# Binding the tryptophan-bearing strand of NusA

A tryptophan, with its broad indole ring, marks this site on the probable transcription termination protein NusA from Thermoplasmatales. It sits on a β-strand beside a short helical stretch. Every structure and binding effect described here comes from computation, not from experiment.

Target sequence: MNEITLDNQTIGFIKLFESYTRTNVFECLENEEMVLFVVGEHKLADIFKKHENIIADLKAKINKRIVMAEFSPDLLTFTKNLFYRYGVNEINLIWKDNITNIFVGIAPENIGKAIGKDSRNIKLMRDAISRYFKIKNVIIKQR

Starting 77-residue minibinder: MAEVTLRFEGDRITIDGPPEEIAEFLLQNGFVIPEVDPERRTITVISASGRRRVLELPEDAPFPPGDLAAAVERALR

The two are predicted to dock like this:
Amino acid sequence: MNEITLDNQTIGFIKLFESYTRTNVFECLENEEMVLFVVGEHKLADIFKKHENIIADLKAKINKRIVMAEFSPDLLTFTKNLFYRYGVNEINLIWKDNITNIFVGIAPENIGKAIGKDSRNIKLMRDAISRYFKIKNVIIKQR
Amino acid sequence: MAEVTLRFEGDRITIDGPPEEIAEFLLQNGFVIPEVDPERRTITVISASGRRRVLELPEDAPFPPGDLAAAVERALR
């Protein structure tokens, strides 16, 4: 759905991450507040083990909040990976007319973080999913 | 009108919908479907990364499990 064009800044973020971690970046998306790095399946545990200060180090150089998630070739797992930090406890995938709507259940105290200021966080997560899966909306439900 | 709902909750995954649409949804997402178990009312899928998942049909599913197995076989042609 959304085409995300890599510019020089995003390319620079990818190069920084890959140089630091020796791990390929599948996707890098940013907005005014944050940068999301999508890495390969099962890579994050080793990255944090080898680079325990990575979030602080990347934030210091990028001057934006850093979020990381693992890619998954199945829509359910990728959605879980993107929303894990907000305590996702339910996911509904509703497929109709060859397109999927995603409903993510999140506890009331974490809904604000999951949506983000001006919906910036949820829009970035939706954009990340739409790069790999044919989806319409991502909707957060109080659970 | 025909829709498929996949629900994840409490470490369980259920899938509900007409057999043809379930098969199409799963195959369009790159899943291989090595097994449909009519007695346990489950579908086993394997993703491109080799991840194996067991999907449960609702107890009150409106079709016999054999219809799903037939729909999967038809979709693989």

The binder's first strand pairs with target Ile91, Leu93 and Trp95 through backbone hydrogen bonds. Mutations always refer to the binder, and each design is compared with the baseline, the best design so far.

## The paired strands

Assessed together, p.Met1Gln, p.Val4Ile and p.Leu6His are predicted to underperform the baseline by a wide margin. No reliable binding geometry emerges. Binder Leu6 normally lies against target Leu76 and Leu93, where a polar histidine may fit poorly, but its effect cannot be separated from the others.

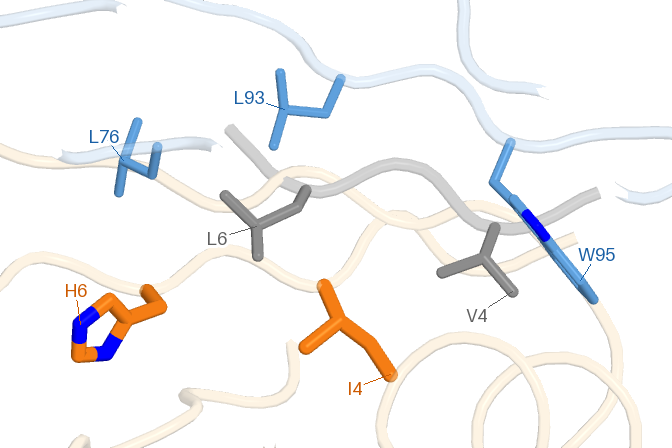
Mutations p.Leu6His and p.Val4Ile, overlaid on the earlier pose near target Leu76, Leu93 and Trp95, with old side chains gray, new ones orange and target residues blue. Dashes in these pictures mark polar contacts in a single prediction; the text follows the consensus of the predictions, so the two can differ.

When p.Ala2Ser, p.Glu3Leu and p.Val4Phe enter the baseline, predicted binding declines steeply. In the baseline, binder Glu3 rests on target Ile94 and binder Val4 on target Trp95. A phenyl ring might crowd the indole, although the new arrangement is too uncertain to tell.

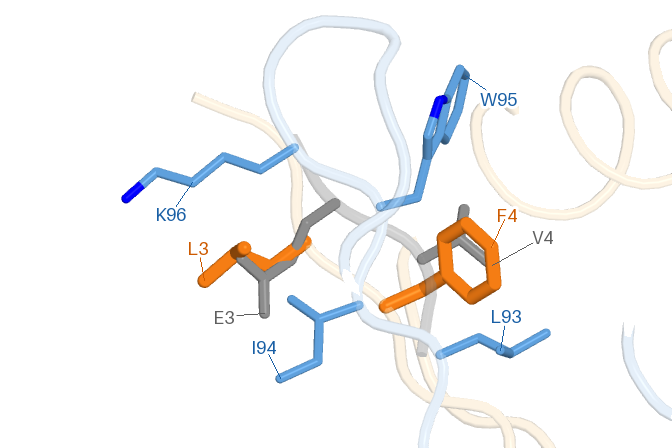
Mutations p.Val4Phe and p.Glu3Leu beside target Ile94, Trp95 and Lys96.

The p.Phe8Leu, p.Glu9Gly, p.Phe25Leu variant is predicted to bind far worse and has no dependable placement. It gives up the aromatic rings facing target Leu76 and Trp95, along with the glutamate that pairs with target Arg143. Glycine may also loosen the strand.

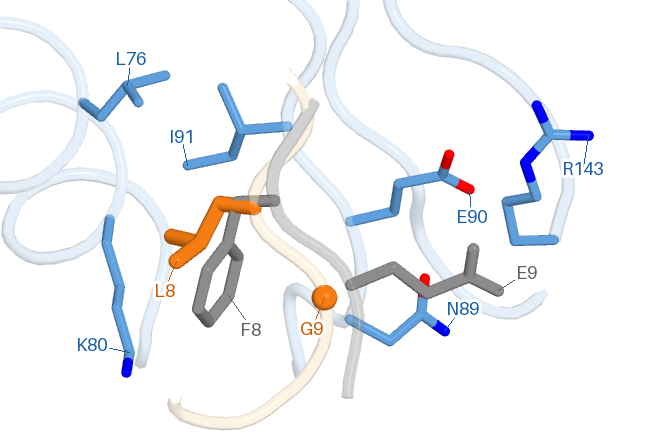
Mutations p.Phe8Leu and p.Glu9Gly near target Leu76, Lys80, Ile91 and Arg143.

A design with p.Val4Met, p.Gln28Val and p.Ser49Asn falls far below the baseline in predicted binding. Its orientation is unresolved. The mutations disturb both ends of the site, replacing the valine against target Trp95 and the serine that hydrogen-bonds to target Glu41.

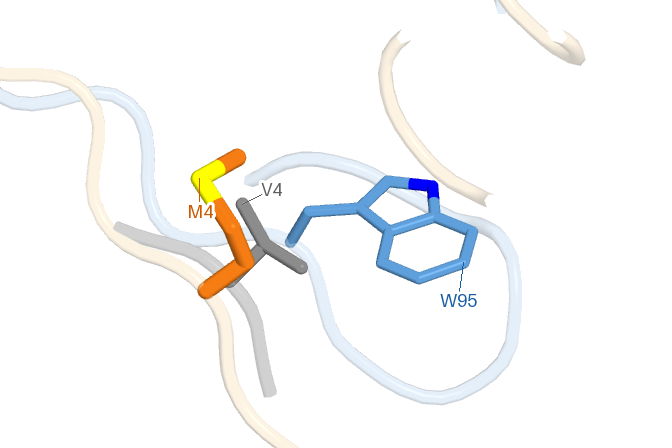
Mutation p.Val4Met beside target Trp95.

With p.Arg7Tyr, p.Gln28Met and p.Arg51Ser introduced, modelled binding drops sharply, and the complex is poorly defined. Binder Gln28 and Arg51 only graze the target in the baseline, whereas Arg7 forms a salt bridge with target Glu90. Neutral tyrosine cannot supply that charge, which may contribute.

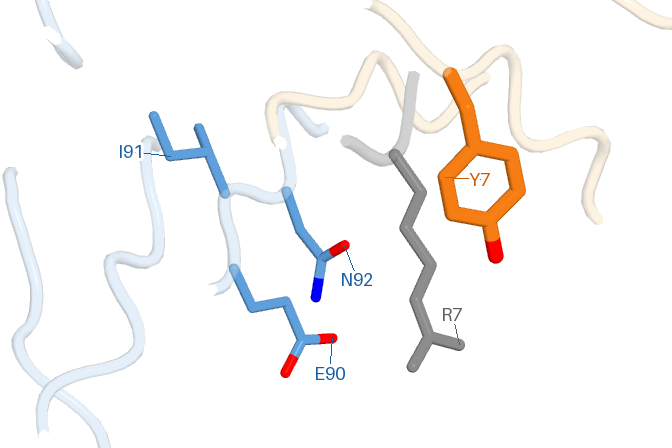
Mutation p.Arg7Tyr, overlaid on the earlier pose near target Glu90 and Asn92.

The p.Thr5Ser, p.Leu6Trp, p.Phe25Met variant is expected to bind much more weakly. No trustworthy pose is available. Tryptophan may be too large for the leucine's place against target Leu76 and Leu93, and methionine removes a ring from beside target Trp95.

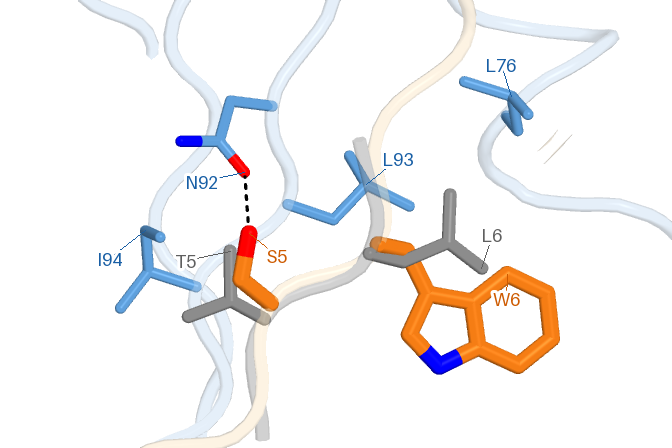
Mutations p.Leu6Trp and p.Thr5Ser near target Leu76, Leu93 and Ile94.

## The charged residues along the strand

Combining p.Arg7Gln, p.Glu24Lys and p.Ala48Met gives a design predicted to trail the baseline badly. Binder Gln7 reduces the salt bridge with target Glu90 to a hydrogen bond, while Lys24 still lies on target Trp95. Binder Met48 loses alanine's contact with target Pro73, and the binder's links from Phe31 to target Asp74 and Ser49 to target Glu41 disappear.

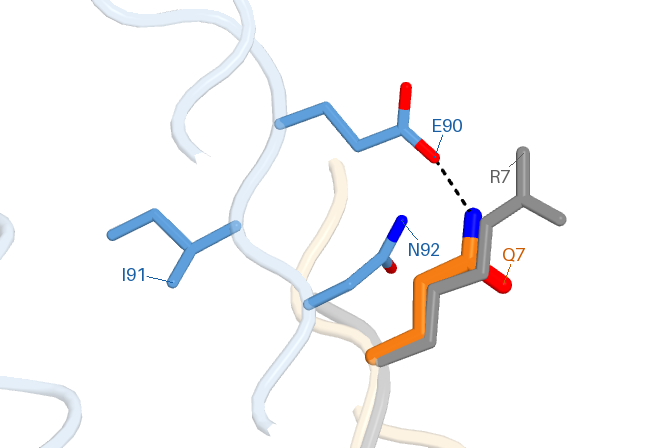
Mutation p.Arg7Gln beside target Glu90 and Asn92.

When p.Glu3Asp, p.Arg7Gln and p.Gln28Glu are introduced, predicted binding declines. Binder Asp3 gains a backbone hydrogen bond with target Trp95 and a salt bridge with target Lys96, but approaches the like charge of target Asp97. Binder Gln7 again offers target Glu90 no countercharge, and Glu21, Phe31 and Ser49 of the binder lose interactions. New contacts in one place need not repay losses elsewhere.

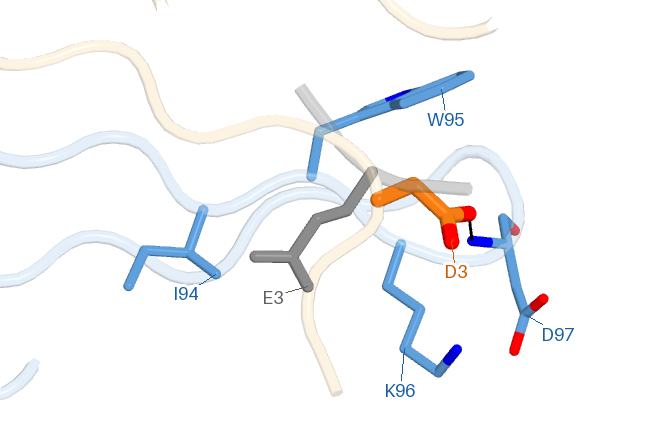
Mutation p.Glu3Asp near target Trp95, Lys96 and Asp97.

The p.Met1Tyr, p.Arg7Lys, p.Ile13Val variant binds far worse in the prediction. Yet binder Lys7 keeps the salt bridge with target Glu90, Val13 still meets target Leu76, and Tyr1 settles against target Lys96. These contacts do not explain the decline.

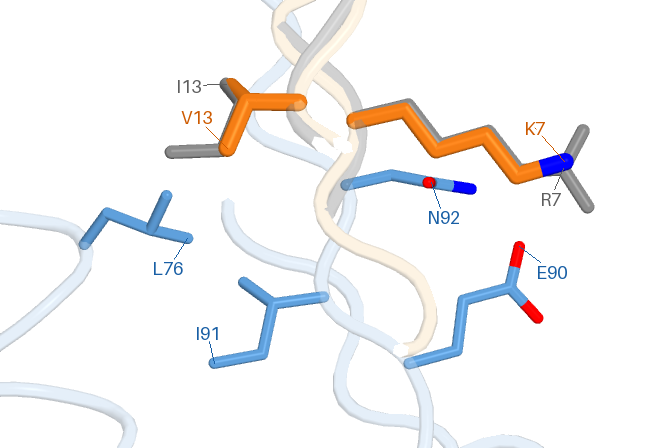
Mutations p.Arg7Lys and p.Ile13Val near target Glu90, Asn92 and Leu76.

## The helical patch and its neighboring loop

Assessed as a set, p.Phe8Met, p.Ala48Ser and p.Arg53His are predicted to outperform the baseline. Binder Met8 retains the ring's contacts with target Leu76, Lys80 and Ile91, plausibly because its flexible, nonpolar chain adapts to that surface. Binder His53 trades the salt bridge with target Asp74 for a hydrogen bond and keeps the bond to target Thr77, while Ser48 only brushes target Pro73.

The binder also gains packing from Met1 to target Asp97, Glu9 to target Glu90 and Arg51 to target Thr77. No single mutation can claim the credit, and all three pass into the new baseline.

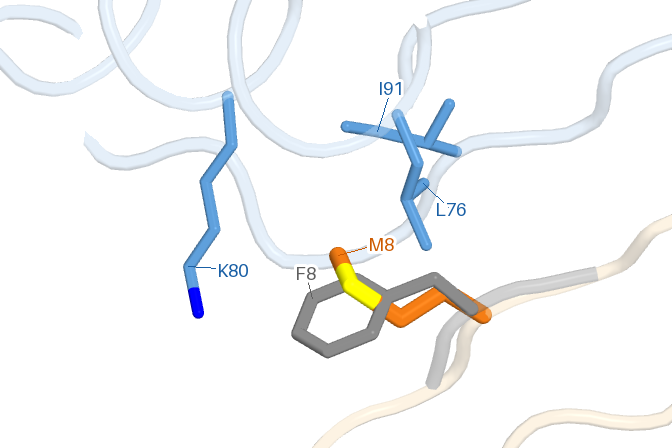
Mutation p.Phe8Met against target Leu76, Lys80 and Ile91.

When p.Leu6Phe, p.Asn29Val and p.Ser47Arg are added, predicted binding falls greatly. Binder Phe6 and Val29 preserve the earlier contacts, including position 29's backbone bond with target Leu75. Binder Arg47 adds a salt bridge with target Asp74 and a hydrogen bond to target Thr77. However, binder Ser49 and Arg51 both release target Glu41, suggesting a costly loop rearrangement.

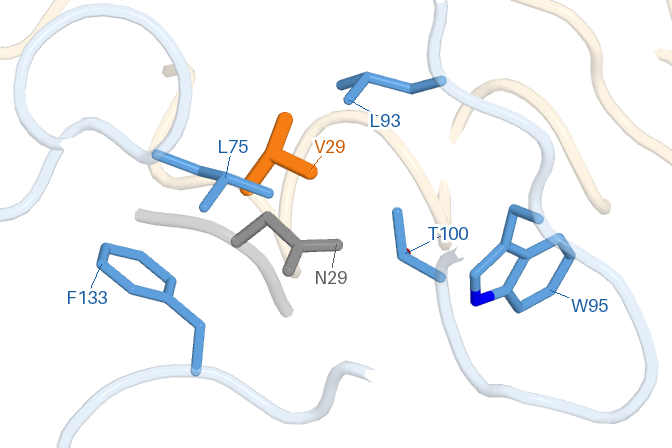
Mutation p.Asn29Val near target Leu75, Leu93 and Trp95.

The p.Val4Thr, p.Arg7Glu, p.Ser48Ala variant is predicted to bind much worse, with no clear docking arrangement. Threonine brings a hydroxyl toward target Trp95, and glutamate puts a negative charge near target Glu90. Both seem likelier liabilities than restoring the original alanine by target Pro73.

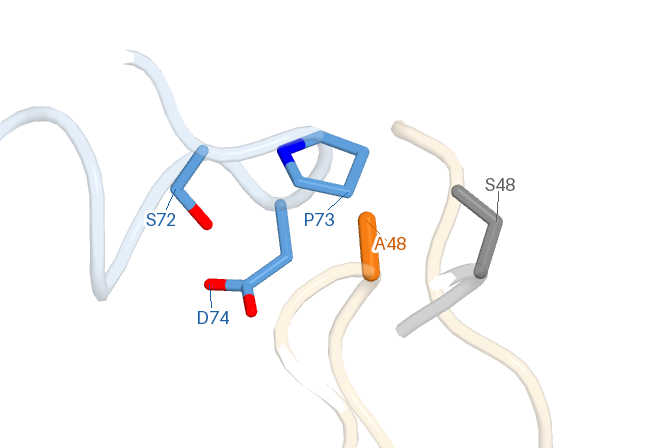
Mutation p.Ser48Ala, overlaid on the earlier pose near target Pro73 and Asp74.

A design carrying p.Val4Ile, p.Met8Glu and p.Asp67Glu lags far behind the baseline in computed binding. Its placement is uncertain. Binder position 67 has no lasting contact in the baseline, but position 8 faces target Leu76 and Ile91. A carboxylate there is probably costly, even with target Lys80 nearby.

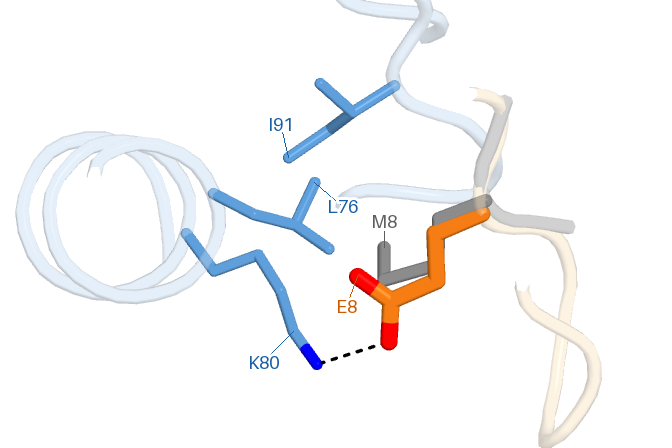
Mutation p.Met8Glu near target Leu76, Lys80 and Ile91.

## The two ends of the site

Once p.Glu3Trp, p.Gly30Lys and p.His53Gly are introduced, expected binding weakens severely. The model cannot place the binder reliably. Glycine lacks the side chain that bonds to target Asp74 and Thr77, while the other mutations add bulk near target Ile94 and Pro73.

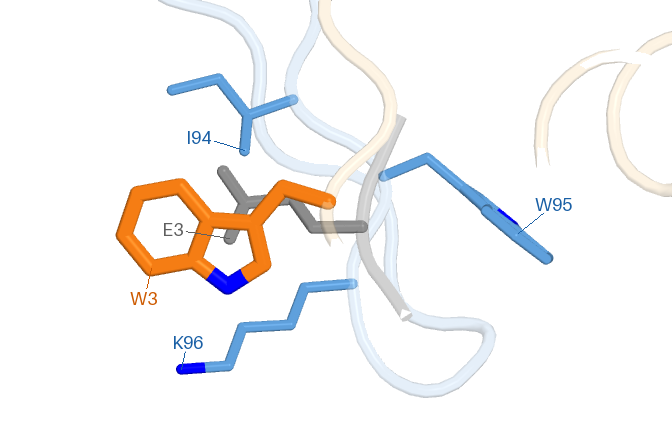
Mutation p.Glu3Trp near target Ile94, Trp95 and Lys96.

The p.Val4Ile, p.Glu20Asp, p.Ile46Thr variant is predicted to bind better and becomes the baseline, with all three mutations retained. Binder Ile4 keeps valine's backbone bond and packing with target Trp95, and binder Phe31 now reaches target Leu76. Positions 20 and 46 make no persistent target contact before or after, so any effect is presumably indirect. Isoleucine also appears in two much weaker designs, so its value depends on the accompanying mutations and is not established alone.

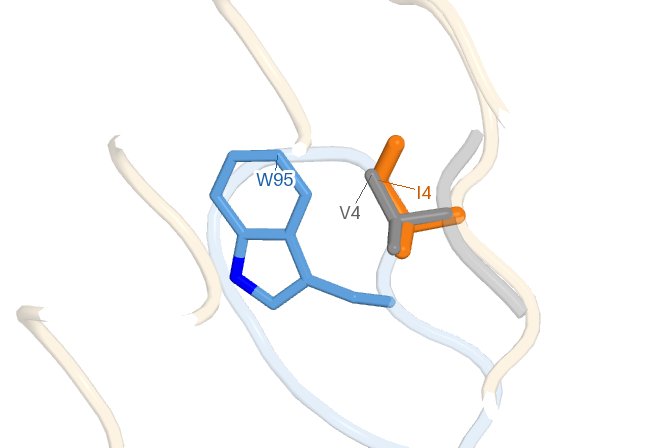
Mutation p.Val4Ile against target Trp95.

Assessed together, p.Glu3Gln, p.Arg7Phe and p.Ser49Thr leave the binder far short of the baseline in predicted binding. No convincing pose results. Phenylalanine cannot replace arginine's salt bridge with target Glu90, and threonine's extra methyl might disturb the loop beside target Glu41 and Pro73.

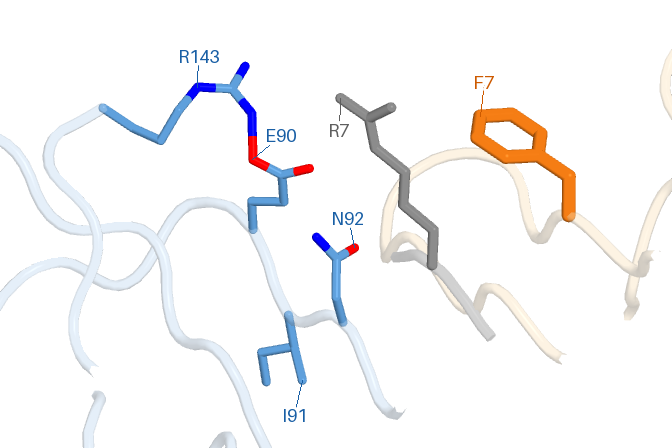
Mutation p.Arg7Phe, overlaid on the earlier pose near target Glu90 and Asn92.

## The whole interface

The best design carries p.Val4Ile, p.Phe8Met, p.Glu20Asp, p.Ile46Thr, p.Ala48Ser and p.Arg53His. It is predicted to bind far better than the starting design, with a confidently modelled interface.

Final sequence: MAEITLRMEGDRITIDGPPDEIAEFLLQNGFVIPEVDPERRTITVTSSSGRRHVLELPEDAPFPPGDLAAAVERALR

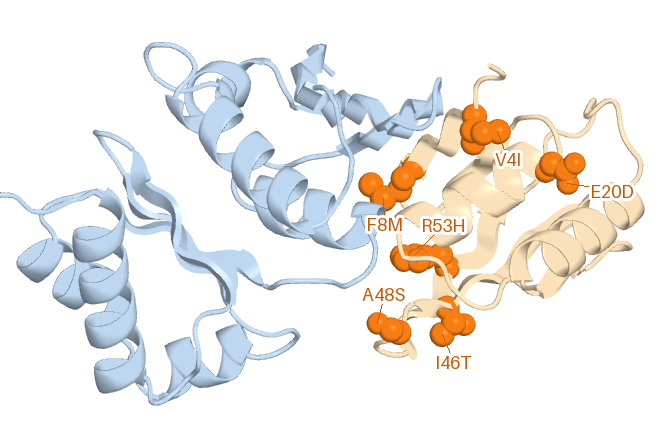
The final complex, with the target pale blue, the binder pale orange and side chains that differ from the start as orange spheres.

The predictions favor a binder strand paired with target Ile91, Leu93 and Trp95, carrying medium-sized nonpolar side chains at positions 4, 6 and 8. Binder Ile4 joins Phe25 against target Trp95, while binder Leu6, Met8, Ile13 and Phe31 cover target Leu76.

Around this core, they favor binder Arg7 opposite target Glu90, His53 hydrogen-bonded to target Asp74 and Thr77, and Ser49 and Arg51 holding target Glu41. Binder Gln28 bonds to target Trp95 and Asn98, and the backbone of binder Asn29 bonds to target Leu75.

Because mutations come in groups, the cautions apply to combinations. The predictions disfavor designs with aromatic or polar residues at binder positions 4 and 6, a negative charge at 8, a replacement for Arg7, or a loop that lets go of target Glu41.